The target was an EF-hand domain-containing protein from Flavobacterium: MKKFLFLLLTLFFLTPKYAQNTEANETNQENFSLEGALAMFKNSTSLEDFERAINEENNNVNNLDLNNDGATDYVTVEDFIDGSDHVIILSALVGNSEKQDIATLNIEKRGNEEAYLQIIGDDDLFDKNTIVEPYDVYEKTIEDKGPSILDIIPARVIVNVWSWPCIRFIYAPGYHLWVSPVRWSLYPRWWKPWRPMAHTLFITHIHKHRIHFHRTKTHIIRPHIKYLSRKKARASFVRTRKIQHNIREKRHRR

The starting minibinder was: MELTEKERRLLERRIRLLEKHNNRVVFPVPPEAREKYLAFLRERGYEAELVDDGEEVSLRKRRR

Structure prediction before any mutation:
Amino acid sequence: MKKFLFLLLTLFFLTPKYAQNTEANETNQENFSLEGALAMFKNSTSLEDFERAINEENNNVNNLDLNNDGATDYVTVEDFIDGSDHVIILSALVGNSEKQDIATLNIEKRGNEEAYLQIIGDDDLFDKNTIVEPYDVYEKTIEDKGPSILDIIPARVIVNVWSWPCIRFIYAPGYHLWVSPVRWSLYPRWWKPWRPMAHTLFITHIHKHRIHFHRTKTHIIRPHIKYLSRKKARASFVRTRKIQHNIREKRHRR
Amino acid sequence: MELTEKERRLLERRIRLLEKHNNRVVFPVPPEAREKYLAFLRERGYEAELVDDGEEVSLRKRRR
């Protein structure tokens, strides 16, 4: 037993330390890359192109197998419009008439050529307030040599995403609301599910997306009141399975 | 509303960052400084608002 523990420690020395830390946090494992989804969205010309890109194995965005059938779950894209704002909902298909919301791309139009976005992970799959936004390279702010913590904490520049092709697409005069036509077992001909990789390996593949897309705790997008009011009524596969498990455990304790 | 010299230099640096990038700048603010930071920025013609339950200031150029 103690010799086994020593072997485990030497193997972990050869792996990236963050991979070991992600193993310790497996109660909320991230098997969907929010940063990767933003990377695909930035490079997509339509919501249909975006949906395809997040469902391609080599893009390293989707590693979901929520229903534990050994194959990746297809993620649908649905645009929900509230005035000039868009909530783009990403949902995994996990069974006949069973879906799980993964994340929302929250888009706020602030002017004729001004838009901002944040992607927010669903609380069923991500830690609360898991928010990712575009990170633009800017010159380091030269801080004064004051003793205050305020002089040390950097500002960040919030990226105007108006020039992104998919933003231009959803705000084009001829835009028709996009809702994925894909249903359980009625997949596109190009869809080839793959075997999800182990979570720790997936984390090593998604680091490339984090160069241009960074996490924040700050919500900068105004709330989409209509979406938030409907969210409680939306089905949650993960939440439902947890409730059913807890009910069975209480009954079996007798 | 009295800004310290350090606070004034900080706010002027945030304004220079905004002007350089023509985007939106977000930075932290302590609770006791919220009103004086907002007042300073608004007096100079910028849009400034509190975000993240008052923990940060969002700074933009005034829209026309």

All structures and binding outcomes here are computed predictions, and none has been checked by experiment.

Arg63Gln changed a binder loop residue that lay against the target's like-charged Arg110. When it was introduced, the predicted complex was about as tight as before, so the start remained the reference, the best design so far. Gln63 hydrogen-bonded to target Glu114, but binder Arg13 lost its salt bridge to target Asp144, perhaps cancelling any benefit.

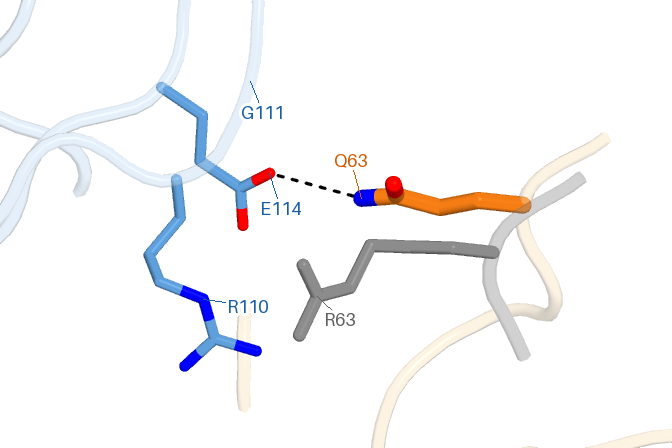
Arg63Gln, with the old side chain gray, the new one orange, and target Arg110 and Glu114 blue. Dashes in these pictures mark polar contacts in a single prediction; only those that persist from model to model count as bonds in the text.

Arg14Val replaced a first-helix residue resting on target Ala155. Against the reference, the predicted outcome was a wash. Valine only grazed Ala155, and binder Pro30 left target Leu150, suggesting that neither contact mattered much.

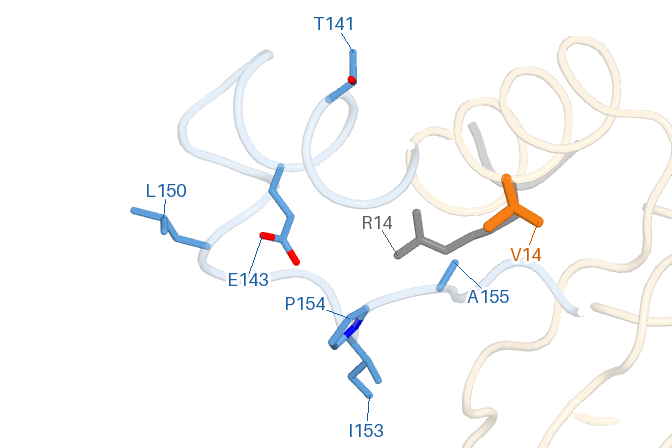
Arg14Val beside target Ile153, Pro154 and Ala155.

Arg63Thr again removed the charge beside target Arg110. Following this mutation, the binder was predicted to bind about as strongly as before. Thr63 made no lasting contact, so lost packing may have offset the reduced repulsion.

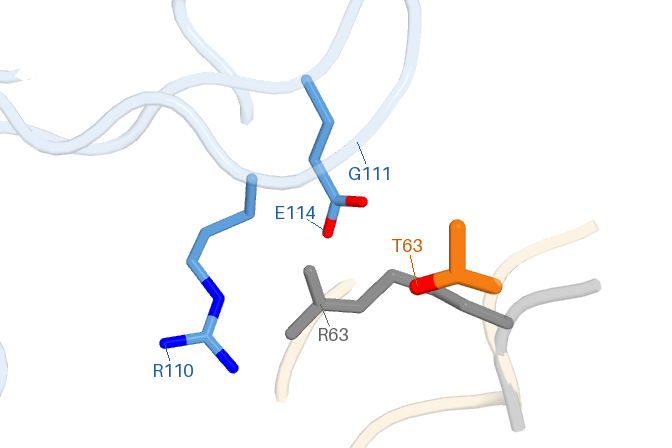
Arg63Thr near target Arg110 and Glu114.

Val25Asp altered a first-strand residue that only brushed target Ala155 and Arg156. It weakened the predicted interaction, and no reliable bound arrangement emerged. Those slight contacts don't explain the loss, but aspartate is a poor strand former and may have unsettled the strand that paired with the target.

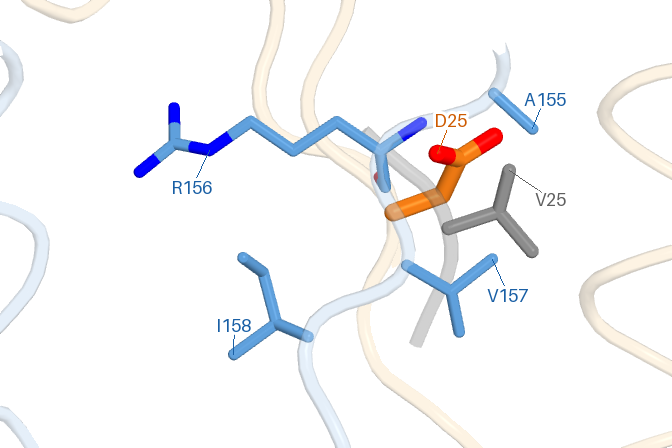
Val25Asp alongside target Ala155 through Ile158.

Lys6Val changed a first-helix residue in marginal contact with target Ser148 and Asp151. With valine there, computed binding was essentially no different. The mutant could not be placed confidently, however, so this apparent tolerance was uncertain.

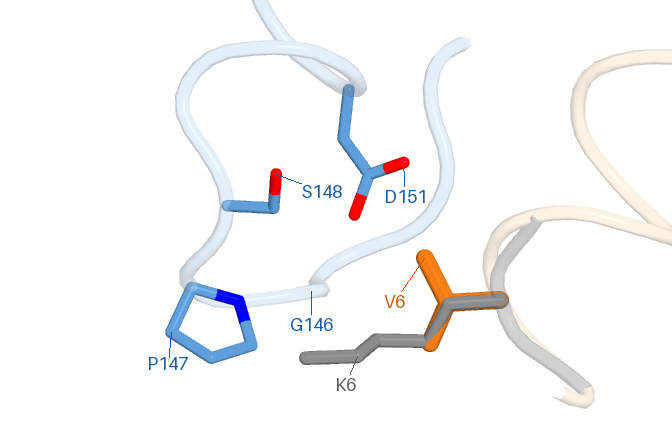
Lys6Val, laid onto the reference pose, near target Ser148 and Asp151.

Arg13Tyr replaced a first-helix arginine that lay against target Thr141 and Asp144 and formed salt bridges with Glu143 and Asp144. The predicted outcome was a loss, with no dependable bound structure. A neutral ring probably could not substitute for a positive charge at this acidic patch.

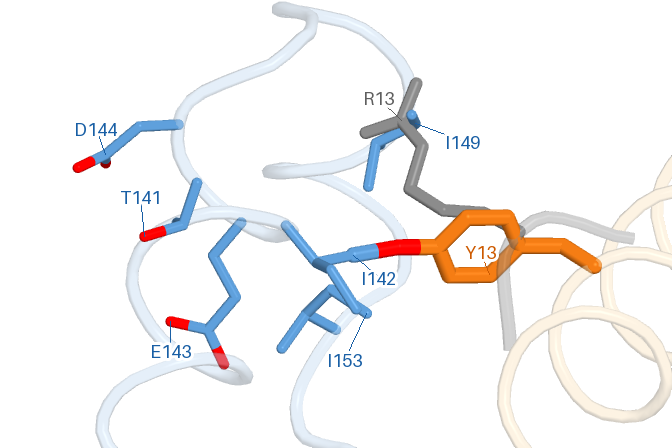
Arg13Tyr with target Thr141, Glu143 and Asp144.

Asn23Ser shortened a first-strand residue touching target Val157. Afterwards, the binder was expected to hold about as well as the reference. Ser23 hydrogen-bonded to the target's Ile158 backbone, and binder Lys20 to target Tyr138. The binder's Arg13 and Pro30 lost their links to target Asp144 and Leu150, plausibly an even trade.

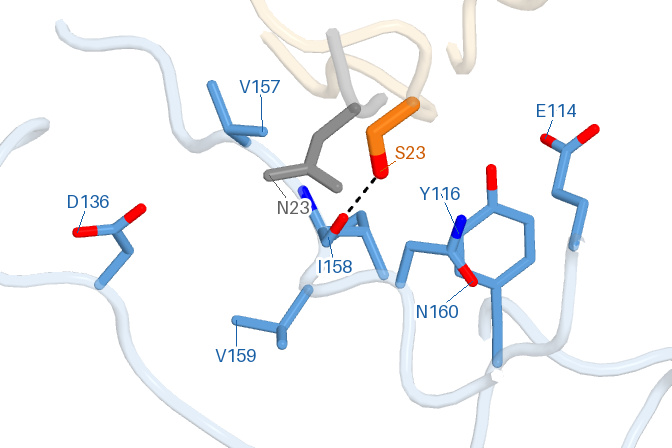
Asn23Ser beside target Val157 through Asn160.

Arg63Ile put a hydrophobic residue where arginine had met target Arg110. It left the predicted interaction much as it was. Ile63 hardly reached Arg110, and the same Arg13 and Pro30 contacts dropped away. With glutamine, threonine and isoleucine all tolerated, position 63 seemed to contribute little.

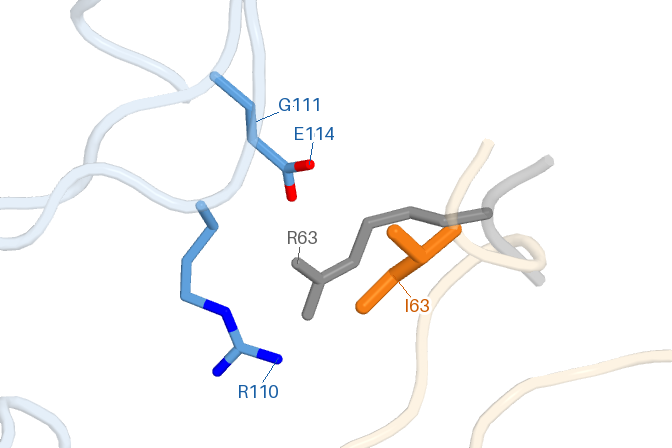
Arg63Ile near target Arg110 and Glu114.

Arg9Tyr changed a first-helix residue with no consistent target partner. When it was introduced, the modelled complex was about equally tight. Tyr9 hydrogen-bonded to target Asp144 and leaned on Pro147 and Ile149, while binder Pro30 lost target Leu150. The added contacts apparently brought no net benefit.

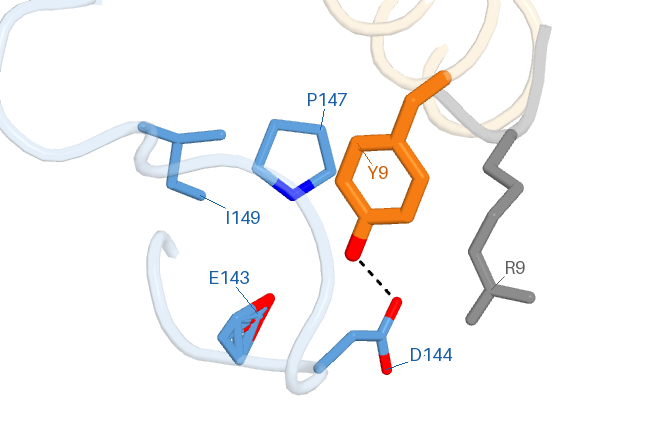
Arg9Tyr with target Asp144, Pro147 and Ile149.

Arg60Phe removed a third-strand positive charge close to target Arg110. The predicted outcome was a gain, and this mutant became the reference. Phe60 only skimmed Arg110, while binder Leu10 picked up target Ile153 and Pro30 let go of target Leu150. Relief of repulsion seemed a likelier cause than packing by the ring.

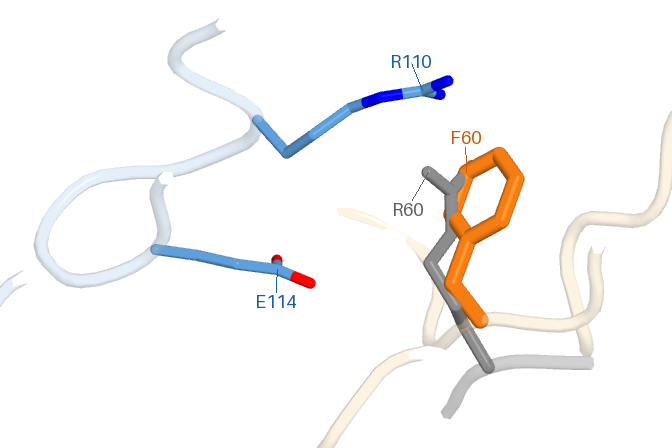
Arg60Phe near target Arg110 and Glu114.

Asn23Gly removed a side chain at a position that, in the new reference, touched target Val157 and Ile158 and hydrogen-bonded to the latter's backbone. Following this mutation, the binder was predicted to bind far more strongly, and it became the reference. Gly23 itself made only glancing contacts, but neighbouring Asn22 gained hydrogen bonds with target Asn160, including backbone pairing. Binder Val26 shifted from target Ile158 to Ile220, and binder Arg24 no longer sat near target Arg110. Since serine had not helped in the starting design, glycine's backbone freedom may have been what let the strand pairing extend.

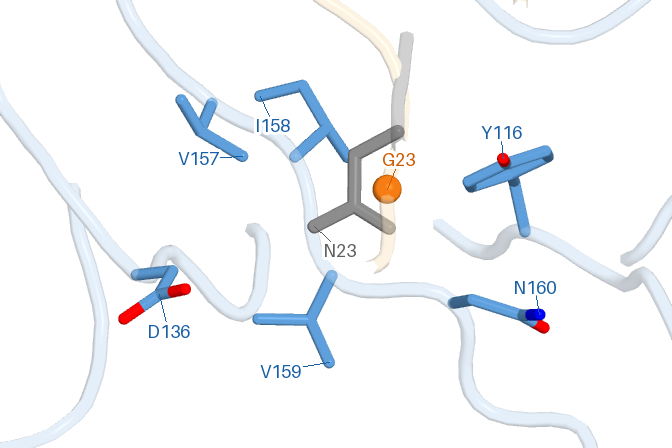
Asn23Gly with target Tyr116 and Val157 through Asn160.

Val26Phe enlarged a first-strand residue that paired with the backbone of target Arg156 and nestled against Arg156 and Ile220. It greatly weakened the predicted interaction. Phe26 kept those contacts and added target Ile158, but binder Arg24 lost its packing there and its salt bridge to target Glu108, and binder Val51 lost target Ile220. The ring probably crowded out its neighbours.

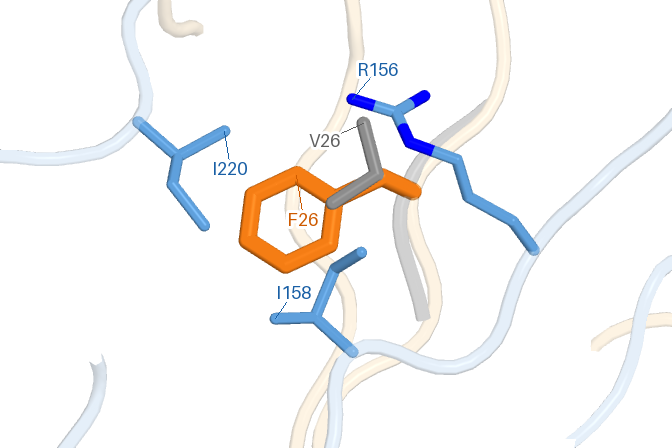
Val26Phe among target Arg156, Ile158 and Ile220.

Arg14Lys/Asp52Gly changed both the helix residue on target Ala155 and a loop residue that touched target Thr218 and hydrogen-bonded to the His219 backbone. The computed outcome was a gain, and both mutations entered the reference. Lys14 kept Ala155 and hydrogen-bonded to the target's Ile153 backbone, whereas Gly52 retained only faint contact. Binder Lys6, Leu10 and Arg63 gained contacts with target Asp151, Ile153 and Arg110, respectively, although Val26 lost target Ile220. The helix may have seated better, but neither mutation was tested alone.

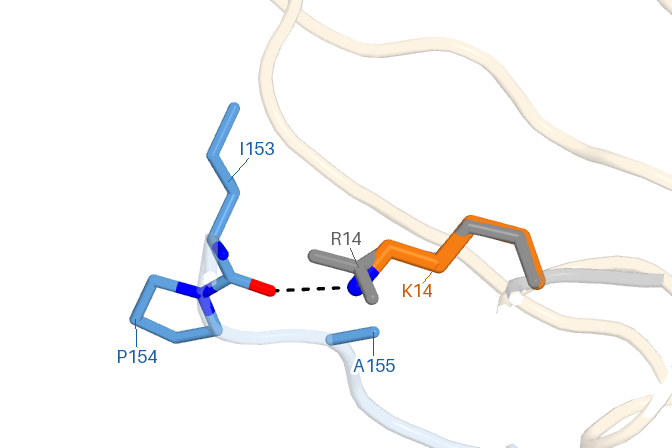
Arg14Lys, with the old binder laid onto the new pose, beside target Ile153 through Ala155.

Arg16Thr/Arg24His replaced a helix arginine with no stable contact and a strand arginine that formed a salt bridge with target Glu108, lay across Tyr116, Ile158 and Ile220, and hydrogen-bonded to both isoleucine backbones. Following these mutations, the binder was predicted to bind more weakly. Thr16 stayed uninvolved, while His24 kept Tyr116 and Ile158 but lost Glu108 and Ile220. Lost reach and charge at position 24 seemed the likely cause, though threonine could also have destabilized the helix.

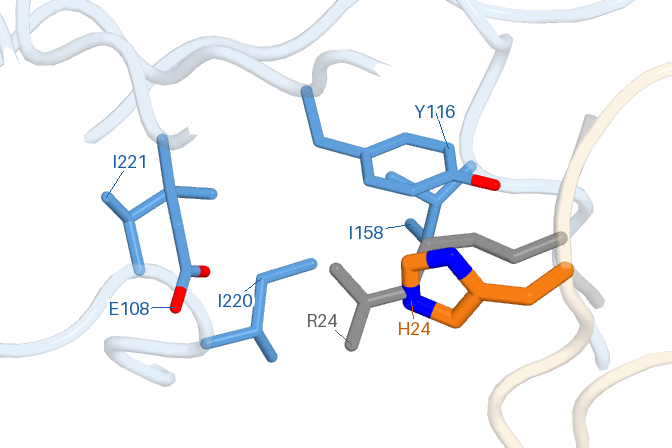
Arg24His among target Glu108, Tyr116, Ile158 and Ile220.

His21Trp/Val25Gln changed a loop histidine that hydrogen-bonded to target Asp136 and rested on Val157, plus the strand valine grazing target Ala155 through Val157. The pair sharply weakened the predicted interaction and left no trustworthy pose. Tryptophan may have been too bulky, or losing valine may again have disturbed the strand, but their effects could not be separated.

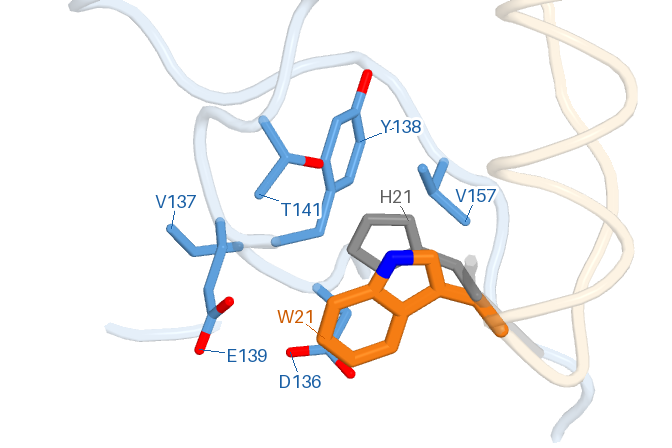
His21Trp near target Asp136, Tyr138 and Val157.

The best design overall was Arg14Lys/Asn23Gly/Asp52Gly/Arg60Phe, with a confidently modelled interface and far better predicted binding than the start: MELTEKERRLLERKIRLLEKHNGRVVFPVPPEAREKYLAFLRERGYEAELVGDGEEVSLFKRRR

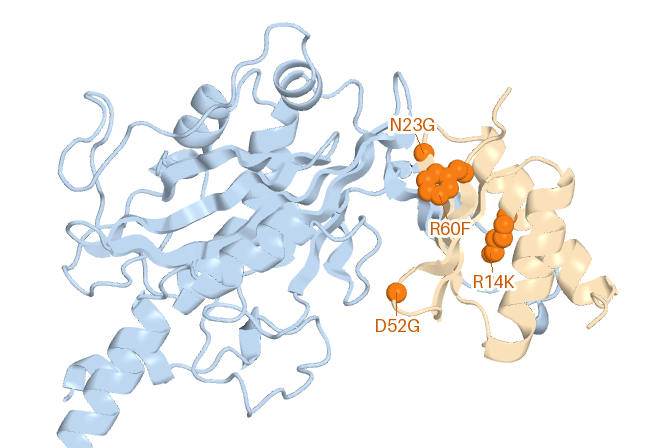
The final complex, with the target pale blue, the binder pale orange, and side chains differing from the start as orange spheres.

For this target, the predictions favored a binder whose Asn22, Arg24 and Val26 paired with the backbone of target Asn160, Ile158 and Arg156. Along that stretch they preferred glycine at 23, a long positive side chain at 24 to reach target Glu108, and valines at 25 and 26, with His21 retained beside target Asp136. Around it, they favored uncharged phenylalanine at 60 near target Arg110, and Lys14 together with Gly52, while binder Leu10 and Leu17 covered target Ile153 and Val157. They argued against aspartate at 25, a bulky ring at 26, tyrosine in place of Arg13, and the pairs Arg16Thr/Arg24His and His21Trp/Val25Gln.